Binder substitutions against a bacterial shikimate kinase

A tryptophan on one of the target's helices was the most distinctive residue of this site, which also included a second tryptophan in a nearby loop, two phenylalanines and several charged side chains. The target was a bacterial shikimate kinase, and the binder was a helical miniprotein of 68 residues. All structures and effects described here came from computer prediction rather than measurement, and real binding may differ.

Target sequence: MVEKGDHRFLTKMKAKSSMKLIMINGPMGVGKTTVGKYIAEKYAGTAFIDGDWCLDLHPFVGNCETKTMAIDNILHMVRNYKNCSLCKMIVLVWLMDEKWVHQKVFDGIHDLGLEIKNVTLICEKDTLVNRWNNDKNCEWRTKEWLEISLKSLPFFSSMENCIDTDKLNIDMISKRIMCEL

Starting binder: MPSEEDMRAALAELRAEIEEAGEKGIISGPEASYPLSILSNVENDNERFWDFRRPMKRLLEEARRRAQ

Structure prediction before any mutation:
Amino acid sequence: MVEKGDHRFLTKMKAKSSMKLIMINGPMGVGKTTVGKYIAEKYAGTAFIDGDWCLDLHPFVGNCETKTMAIDNILHMVRNYKNCSLCKMIVLVWLMDEKWVHQKVFDGIHDLGLEIKNVTLICEKDTLVNRWNNDKNCEWRTKEWLEISLKSLPFFSSMENCIDTDKLNIDMISKRIMCEL
Amino acid sequence: MPSEEDMRAALAELRAEIEEAGEKGIISGPEASYPLSILSNVENDNERFWDFRRPMKRLLEEARRRAQ
Repeated sequence: MVEKGDHRFLTKMKAKSSMKLIMINGPMGVGKTTVGKYIAEKYAGTAFIDGDWCLDLHPFVGNCETKTMAIDNILHMVRNYKNCSLCKMIVLVWLMDEKWVHQKVFDGIHDLGLEIKNVTLICEKDTLVNRWNNDKNCEWRTKEWLEISLKSLPFFSSMENCIDTDKLNIDMISKRIMCEL
Repeated sequence: MPSEEDMRAALAELRAEIEEAGEKGIISGPEASYPLSILSNVENDNERFWDFRRPMKRLLEEARRRAQ
């Protein structure tokens, strides 16, 4: 009986009224996934969502329908984590360089009672090149992929709440994200 | 500058090439997702589309060579 002053119900409502959702955007190779995982491991009760795993259809088709499906998958995960008593924070990493995708994600979550923070990780071209060349984990990363990522920097630099990651290590980036909340 | 009609034809062709490469496993799903997102973002920007098309075509050519 919600209106009969159930103390347990009111306590549960207060515990969930300020849950944070951190959305981390940025170009390929800037370190979104690494930073997001670092935050999730450092702060207890943090759920981690990678948007690319919500669009892992085989064979792959990337269009308006499949991106809409991916957004819906993300929204379901956010709702489920919000309702999980062990979850205190959610980190979503996804490359969202299209305005309609970013807007549709926001529209689906803005009324859930979450404290939403959007951050975009950026860096200078030289820094991106250096990070790309020092990443030995992926054989398919070619000069063509680097060129594509470099050309995409203006899309991300025009977004709100950019964090310039030049000369910042992962712990400093993490603290910058968490302090600006 | 090529016409908008030429751009739209080239964009449709490039989208299909990327999708086919993903379907055949020549590139992974995550690898295909980003170029396809860029194509949607520049579909009304003739100059930027052609700038992105060039490296995407080279990317596909290299991926096909590696798959041989």

Each design was built on the best one so far, called the incumbent.

1. L36W put a bulky aromatic ring into the binder's second helix. The starting binder had no reliable placement on the target, so Leu36 had no known partners. The substitution was predicted to make a poorer binder than the incumbent. The variant could not be placed either, leaving no contacts to explain the decline, and it was dropped.

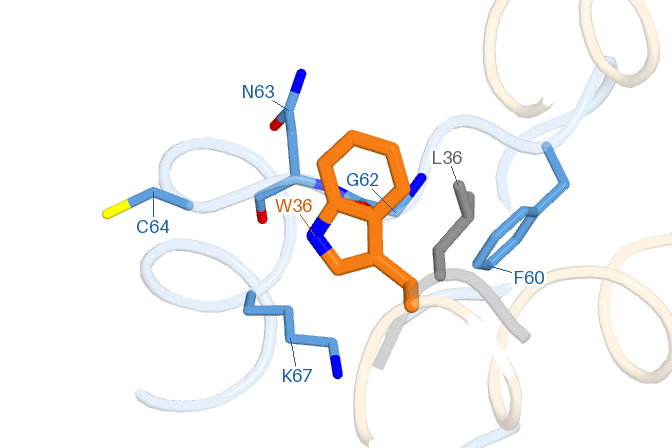
L36W near the target's Phe60, Gly62 and Lys67, with the old side chain in gray, the new one in orange and target residues in blue. Only one of the repeated predictions is pictured each time, with dashes for its possible hydrogen bonds; the text goes by what most predictions agree on, which may be fewer bonds.

2. Y34F and S37N came together in the second helix, removing a ring hydroxyl and exchanging a small alcohol for an amide. Neither original residue had a dependable contact. With both, the binder likely ranked alongside the incumbent. Its position remained uncertain, so the tie said little about either site, and the starting sequence stayed.

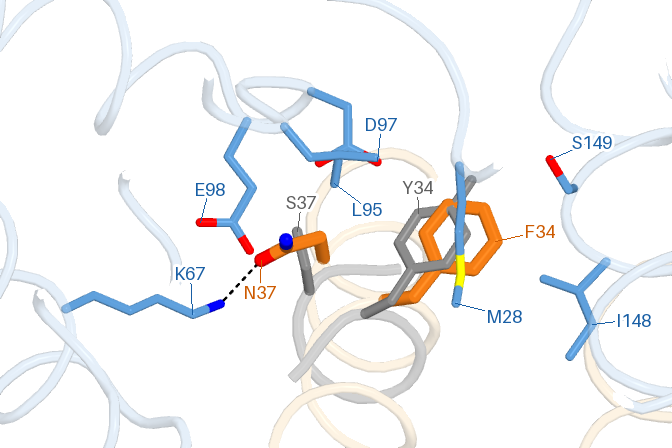
Y34F and S37N with the target's Met28, Leu95, Asp97 and Glu98.

3. E31D shortened an acidic side chain in the same helix, where Glu31 had no assignable partner. Swapped into the incumbent, it did not alter predicted binding. The charge was the same, the binder still lacked a convincing pose, and Glu31 was retained.

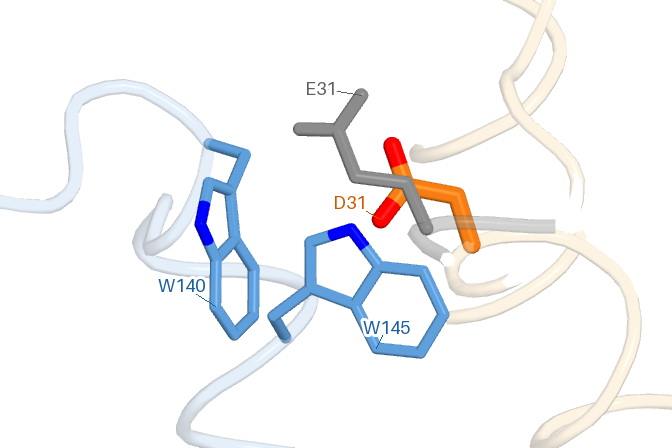
E31D with the target's Trp140 and Trp145.

4. S40D added a negative charge further along that helix, replacing a serine with no established contact. The variant brought no predicted gain or loss. No trustworthy interface appeared, and it was set aside.

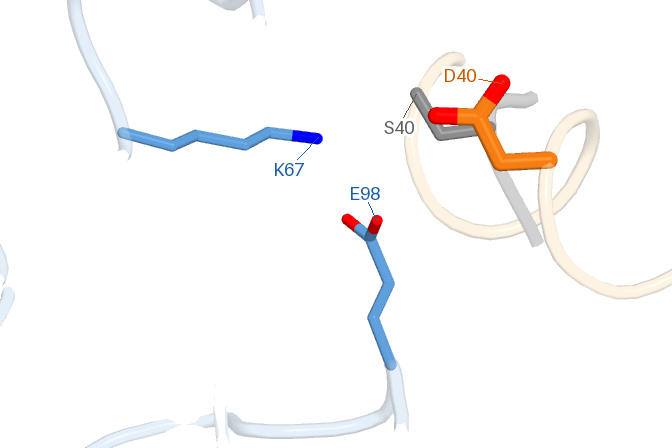
S40D with the target's Lys67 and Glu98.

5. D51E lengthened an acidic side chain in the binder's third helix, where the partners of Asp51 were likewise unknown. With it in place, predicted binding fell. Without a reliable pose for either version, the cause could not be traced, and Asp51 stayed.

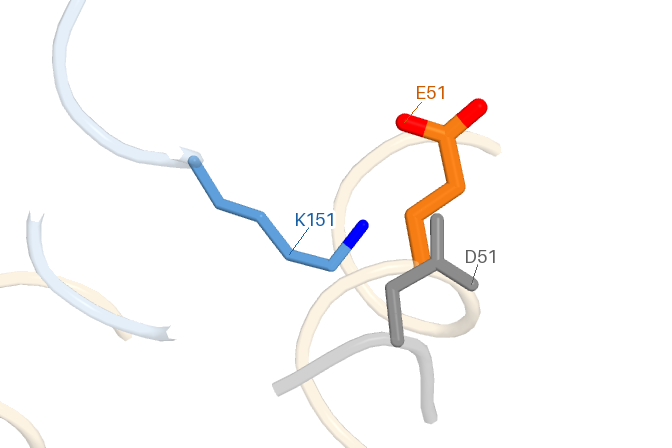
D51E with the target's Lys151.

6. P35L replaced a proline within the second helix, again one without defined contacts. The modelled complex was far tighter than the incumbent's, and this design took over. The binder now had a credible pose, with Leu35 against the target's Trp145 and Ile148. Proline lacks the backbone NH needed for helical hydrogen bonding, so leucine may have both steadied the helix and supplied a greasy surface suited to those residues.

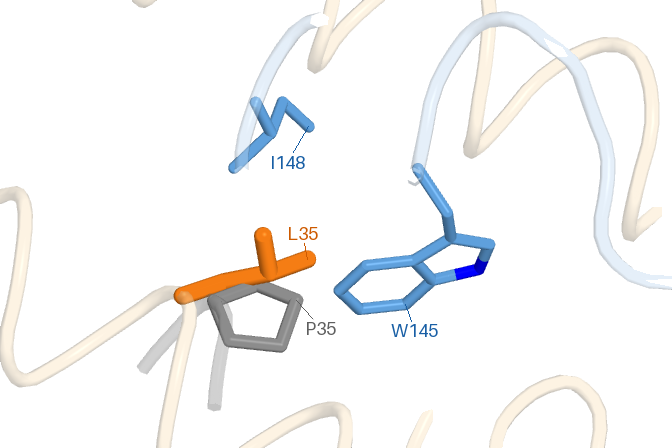
P35L with the target's Trp145 and Ile148.

7. S37D charged a second-helix serine that had hydrogen-bonded to the target's Asp97 and rested against Glu98. It was predicted to leave a poorer binder than the incumbent and was discarded. Asp37 formed a salt bridge with the target's Lys67 but also sat close to the like charge of Glu98. Elsewhere, the binder's Ile38, Arg48 and Arg58 lost contact with Phe155, Lys151 and Glu144, respectively. Repulsion at this acidic patch probably outweighed the new ion pair.

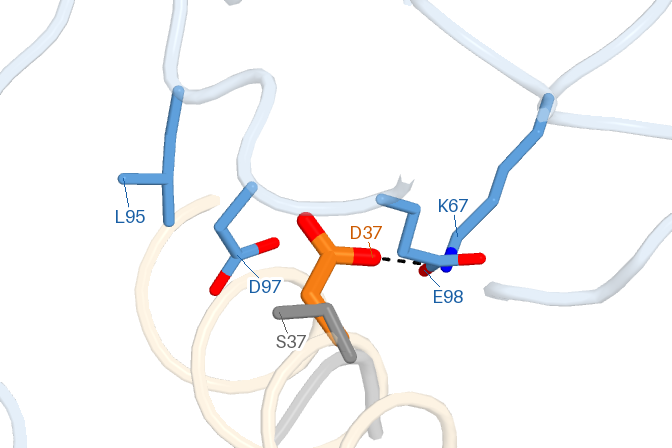
S37D with the target's Lys67, Asp97 and Glu98.

8. E31Q and A63E arrived together. The binder's Glu31 had lain against the target's Trp145, while Ala63, in the third helix, had touched nothing consistently. With the pair, the binder likely ranked above the incumbent, and both were carried forward. Gln31 contacted Trp140 as well as Trp145, and Glu63 hydrogen-bonded to Trp145. The binder's Tyr34 picked up Trp140 and Ile148 but gave up a hydrogen bond to Ser152. Its Leu35 left Ile148, Asn41 lost a hydrogen bond to Asp97, and Glu62 approached the target's similarly charged Glu144. A neutral amide may suit aromatic neighbours, and a carboxylate can accept a bond from an indole NH, but the credit could not be divided.

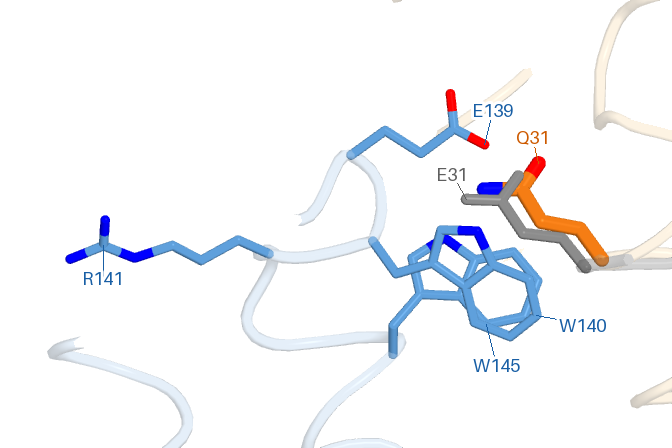
E31Q with the target's Trp140 and Trp145.

9. F52K put a charged chain in place of a third-helix ring that had leaned on the target's Lys151 and Phe155. The change severely impaired predicted binding and was rejected. The binder no longer had a reliable pose. Losing the ring's nonpolar surface was a likely cause, perhaps aggravated by a positive charge beside Lys151.

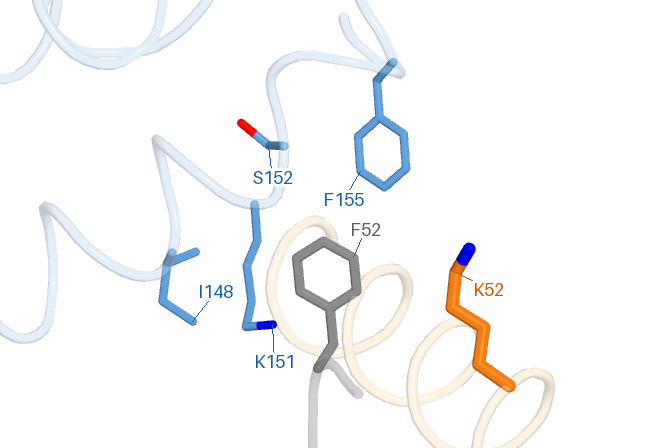
F52K laid onto the earlier design's pose, with the target's Lys151 and Phe155.

10. F52A cut the same ring, with its Lys151 and Phe155 contacts, back to a methyl group. This variant was expected to bind far worse, so Phe52 stayed. Ala52 made no lasting contact, and the binder's Ile38 and Val42 also came away from Phe155. Since alanine added no charge, the two results together suggested that the ring itself held this hydrophobic cluster together.

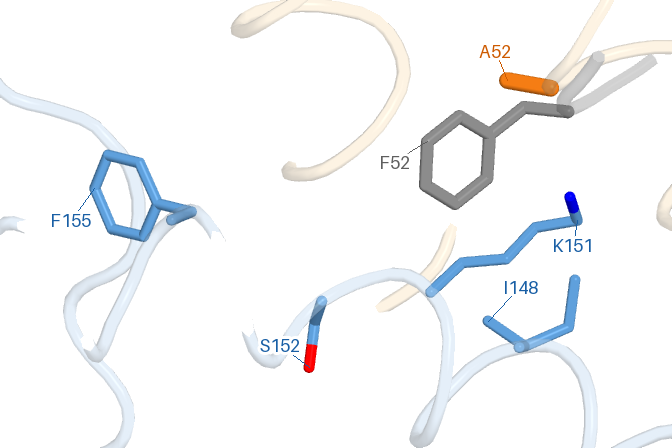
F52A with the target's Lys151 and Phe155.

11. E63Y replaced the binder glutamate that had hydrogen-bonded to the target's Trp145. Predicted binding stayed level, and Glu63 remained. Tyr63 preserved the bond and also lay against the indole. The binder's Tyr34 regained Ser152 and Asp51 met Lys151, while Glu62 moved away from Glu144. The position apparently accepted either hydrogen-bonding side chain, with no net reward for extra contact.

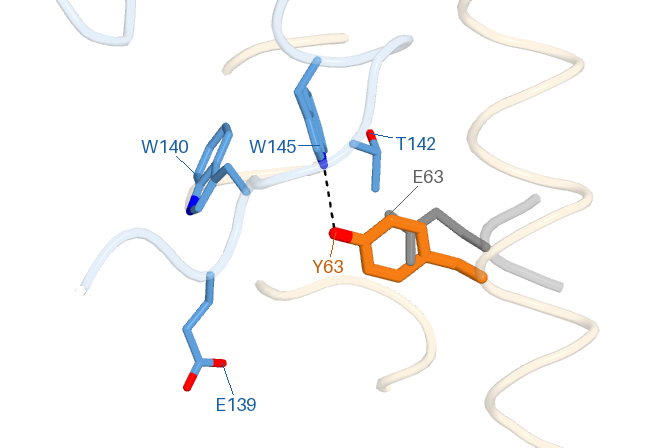
E63Y with the target's Trp140, Thr142 and Trp145.

12. L35F enlarged the binder leucine that sat against the target's Trp145. The complex was likely far looser than the incumbent's, and Leu35 was kept. No dependable pose survived. Phenylalanine is hydrophobic and compatible with a helix, so shape was the probable problem: its broad, rigid ring may not have fitted where leucine did.

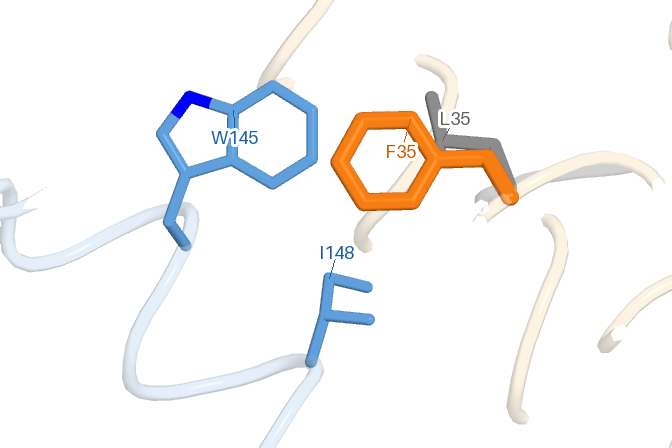
L35F laid onto the earlier design's pose, with the target's Trp145 and Ile148.

13. Y34I shrank a second-helix residue that had reached the target's Met28, Leu95, Trp140, Trp145 and Ile148. It was predicted to leave the binder about as good as the incumbent, which stayed. Ile34 retained only Met28 and Leu95, and the binder's Ser37 switched its hydrogen bond from Asp97 to Glu98. Nonpolar contact with Met28 and Leu95 may have been the useful part of tyrosine's role.

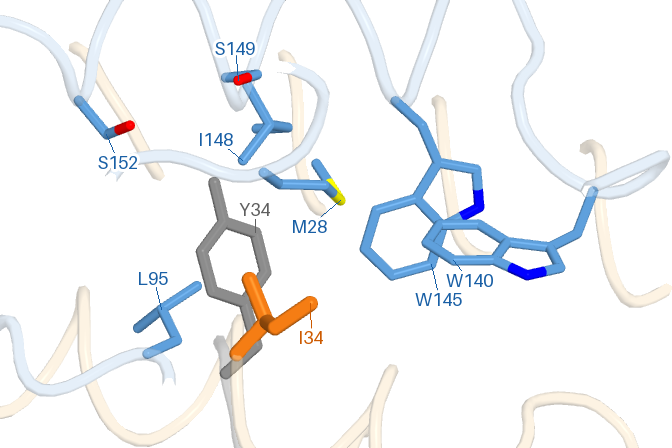
Y34I with the target's Met28, Leu95, Trp140, Trp145 and Ile148.

14. P30F replaced a proline early in the second helix that had touched the target's Trp140. With it, the binder likely ranked above the incumbent, and it was adopted. Phe30 kept Trp140 and extended to the target's Met28, Asp52 and Phe60. The binder's Ser37 gained a hydrogen bond to Glu98 and Arg66 a salt bridge to Glu144, although Ala32 lost Phe60. The larger ring probably filled a mostly nonpolar space that proline could not span.

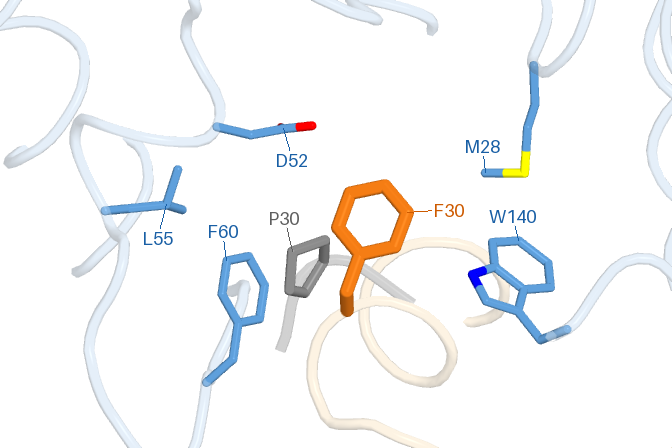
P30F with the target's Met28, Asp52, Phe60 and Trp140.

15. R58E reversed the charge of a third-helix arginine that had formed a salt bridge with the target's Glu147. The substitution did not appreciably alter predicted binding, and Arg58 was retained. Glu58 now faced a like charge, and the bridge from the binder's Arg66 to Glu144 also disappeared. The contacts did not explain the tie, though water may have screened these charges.

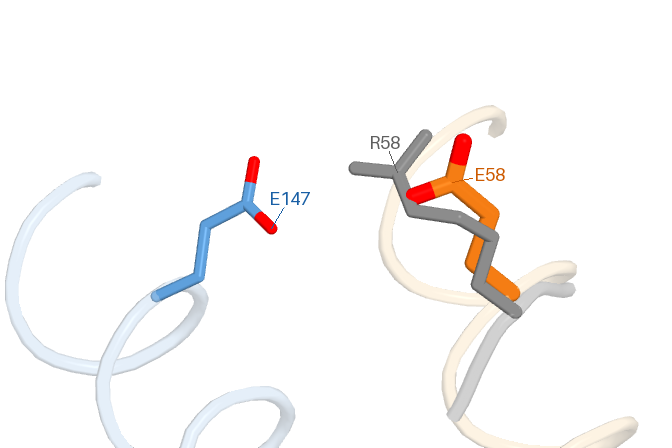
R58E with the target's Glu147.

16. L59R introduced a long, charged side chain where a third-helix leucine had nestled against the target's Glu144 and Trp145. The variant was predicted to bind far worse and was dropped. Arg59 kept both neighbours and hydrogen-bonded to the Glu144 backbone. The binder's Ile27, Gln31 and Tyr34 gained contacts with Trp145, Trp140 and Ser149, respectively, but Tyr34 left Trp145 and Ile148, and Ser37 lost its bond to Glu98. Accommodating the extra length and charge probably disturbed the surrounding fit.

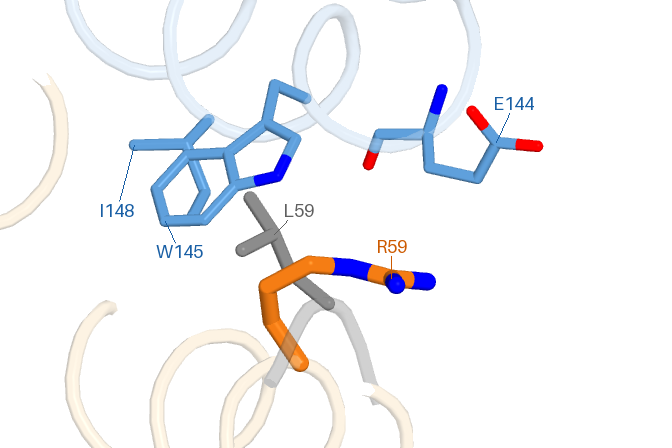
L59R with the target's Glu144, Trp145 and Ile148.

17. L59F tried an uncharged ring at the same spot, in place of the leucine beside Glu144 and Trp145. Predicted binding fell, though less steeply than with arginine, and Leu59 stayed. Phe59 added contact with the target's Ile148, while the binder's Tyr34 lost that partner and bonded to Ser152. The links from Glu63 to Trp145 and Arg66 to Glu144 also broke. Both replacements were larger than leucine, which suggested crowding, with charge perhaps an additional cost for arginine.

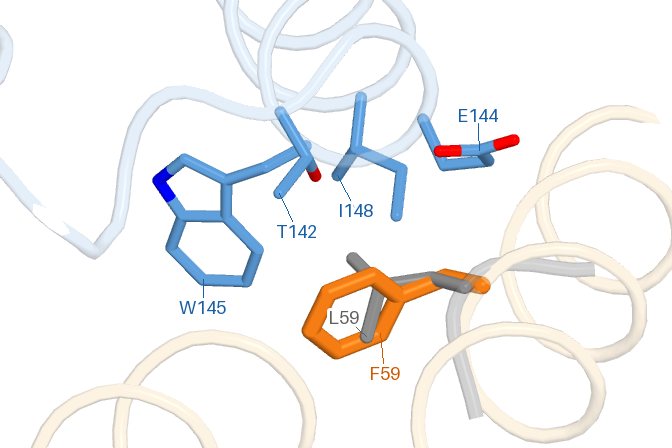
L59F with the target's Glu144, Trp145 and Ile148.

The best overall was design 14, carrying P30F, E31Q, P35L and A63E. It was predicted to bind far better than the start and had a confidently modelled interface.

Final binder: MPSEEDMRAALAELRAEIEEAGEKGIISGFQASYLLSILSNVENDNERFWDFRRPMKRLLEEERRRAQ

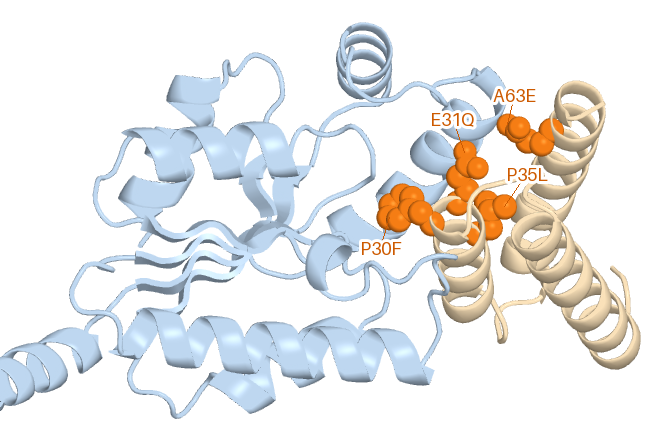
The final complex, with the target in pale blue, the binder in pale orange and side chains differing from the start as orange spheres.

The predictions favored a binder whose second and third helices covered the target's aromatic residues with well-fitted nonpolar side chains. Around the target's Trp145, they preferred leucine at binder positions 35 and 59, and the larger replacements fared worse. They favored phenylalanine at binder position 30, beside Met28, Phe60 and Trp140, and at position 52, beside Lys151 and Phe155, with the binder's Ile38 and Val42 completing that cluster. Position 34 accepted tyrosine or isoleucine against Met28 and Leu95.

Among polar binder residues, the predictions supported Gln31 together with Glu63, with tyrosine an equal alternative at 63, and preferred serine to aspartate at 37, facing the target's Asp97 and Glu98. The salt bridge from the binder's Arg58 appeared dispensable. The choices to avoid were proline at 30 or 35, an acid at 37, loss of the ring at 52, and extra bulk at 35 or 59, even where it added contacts.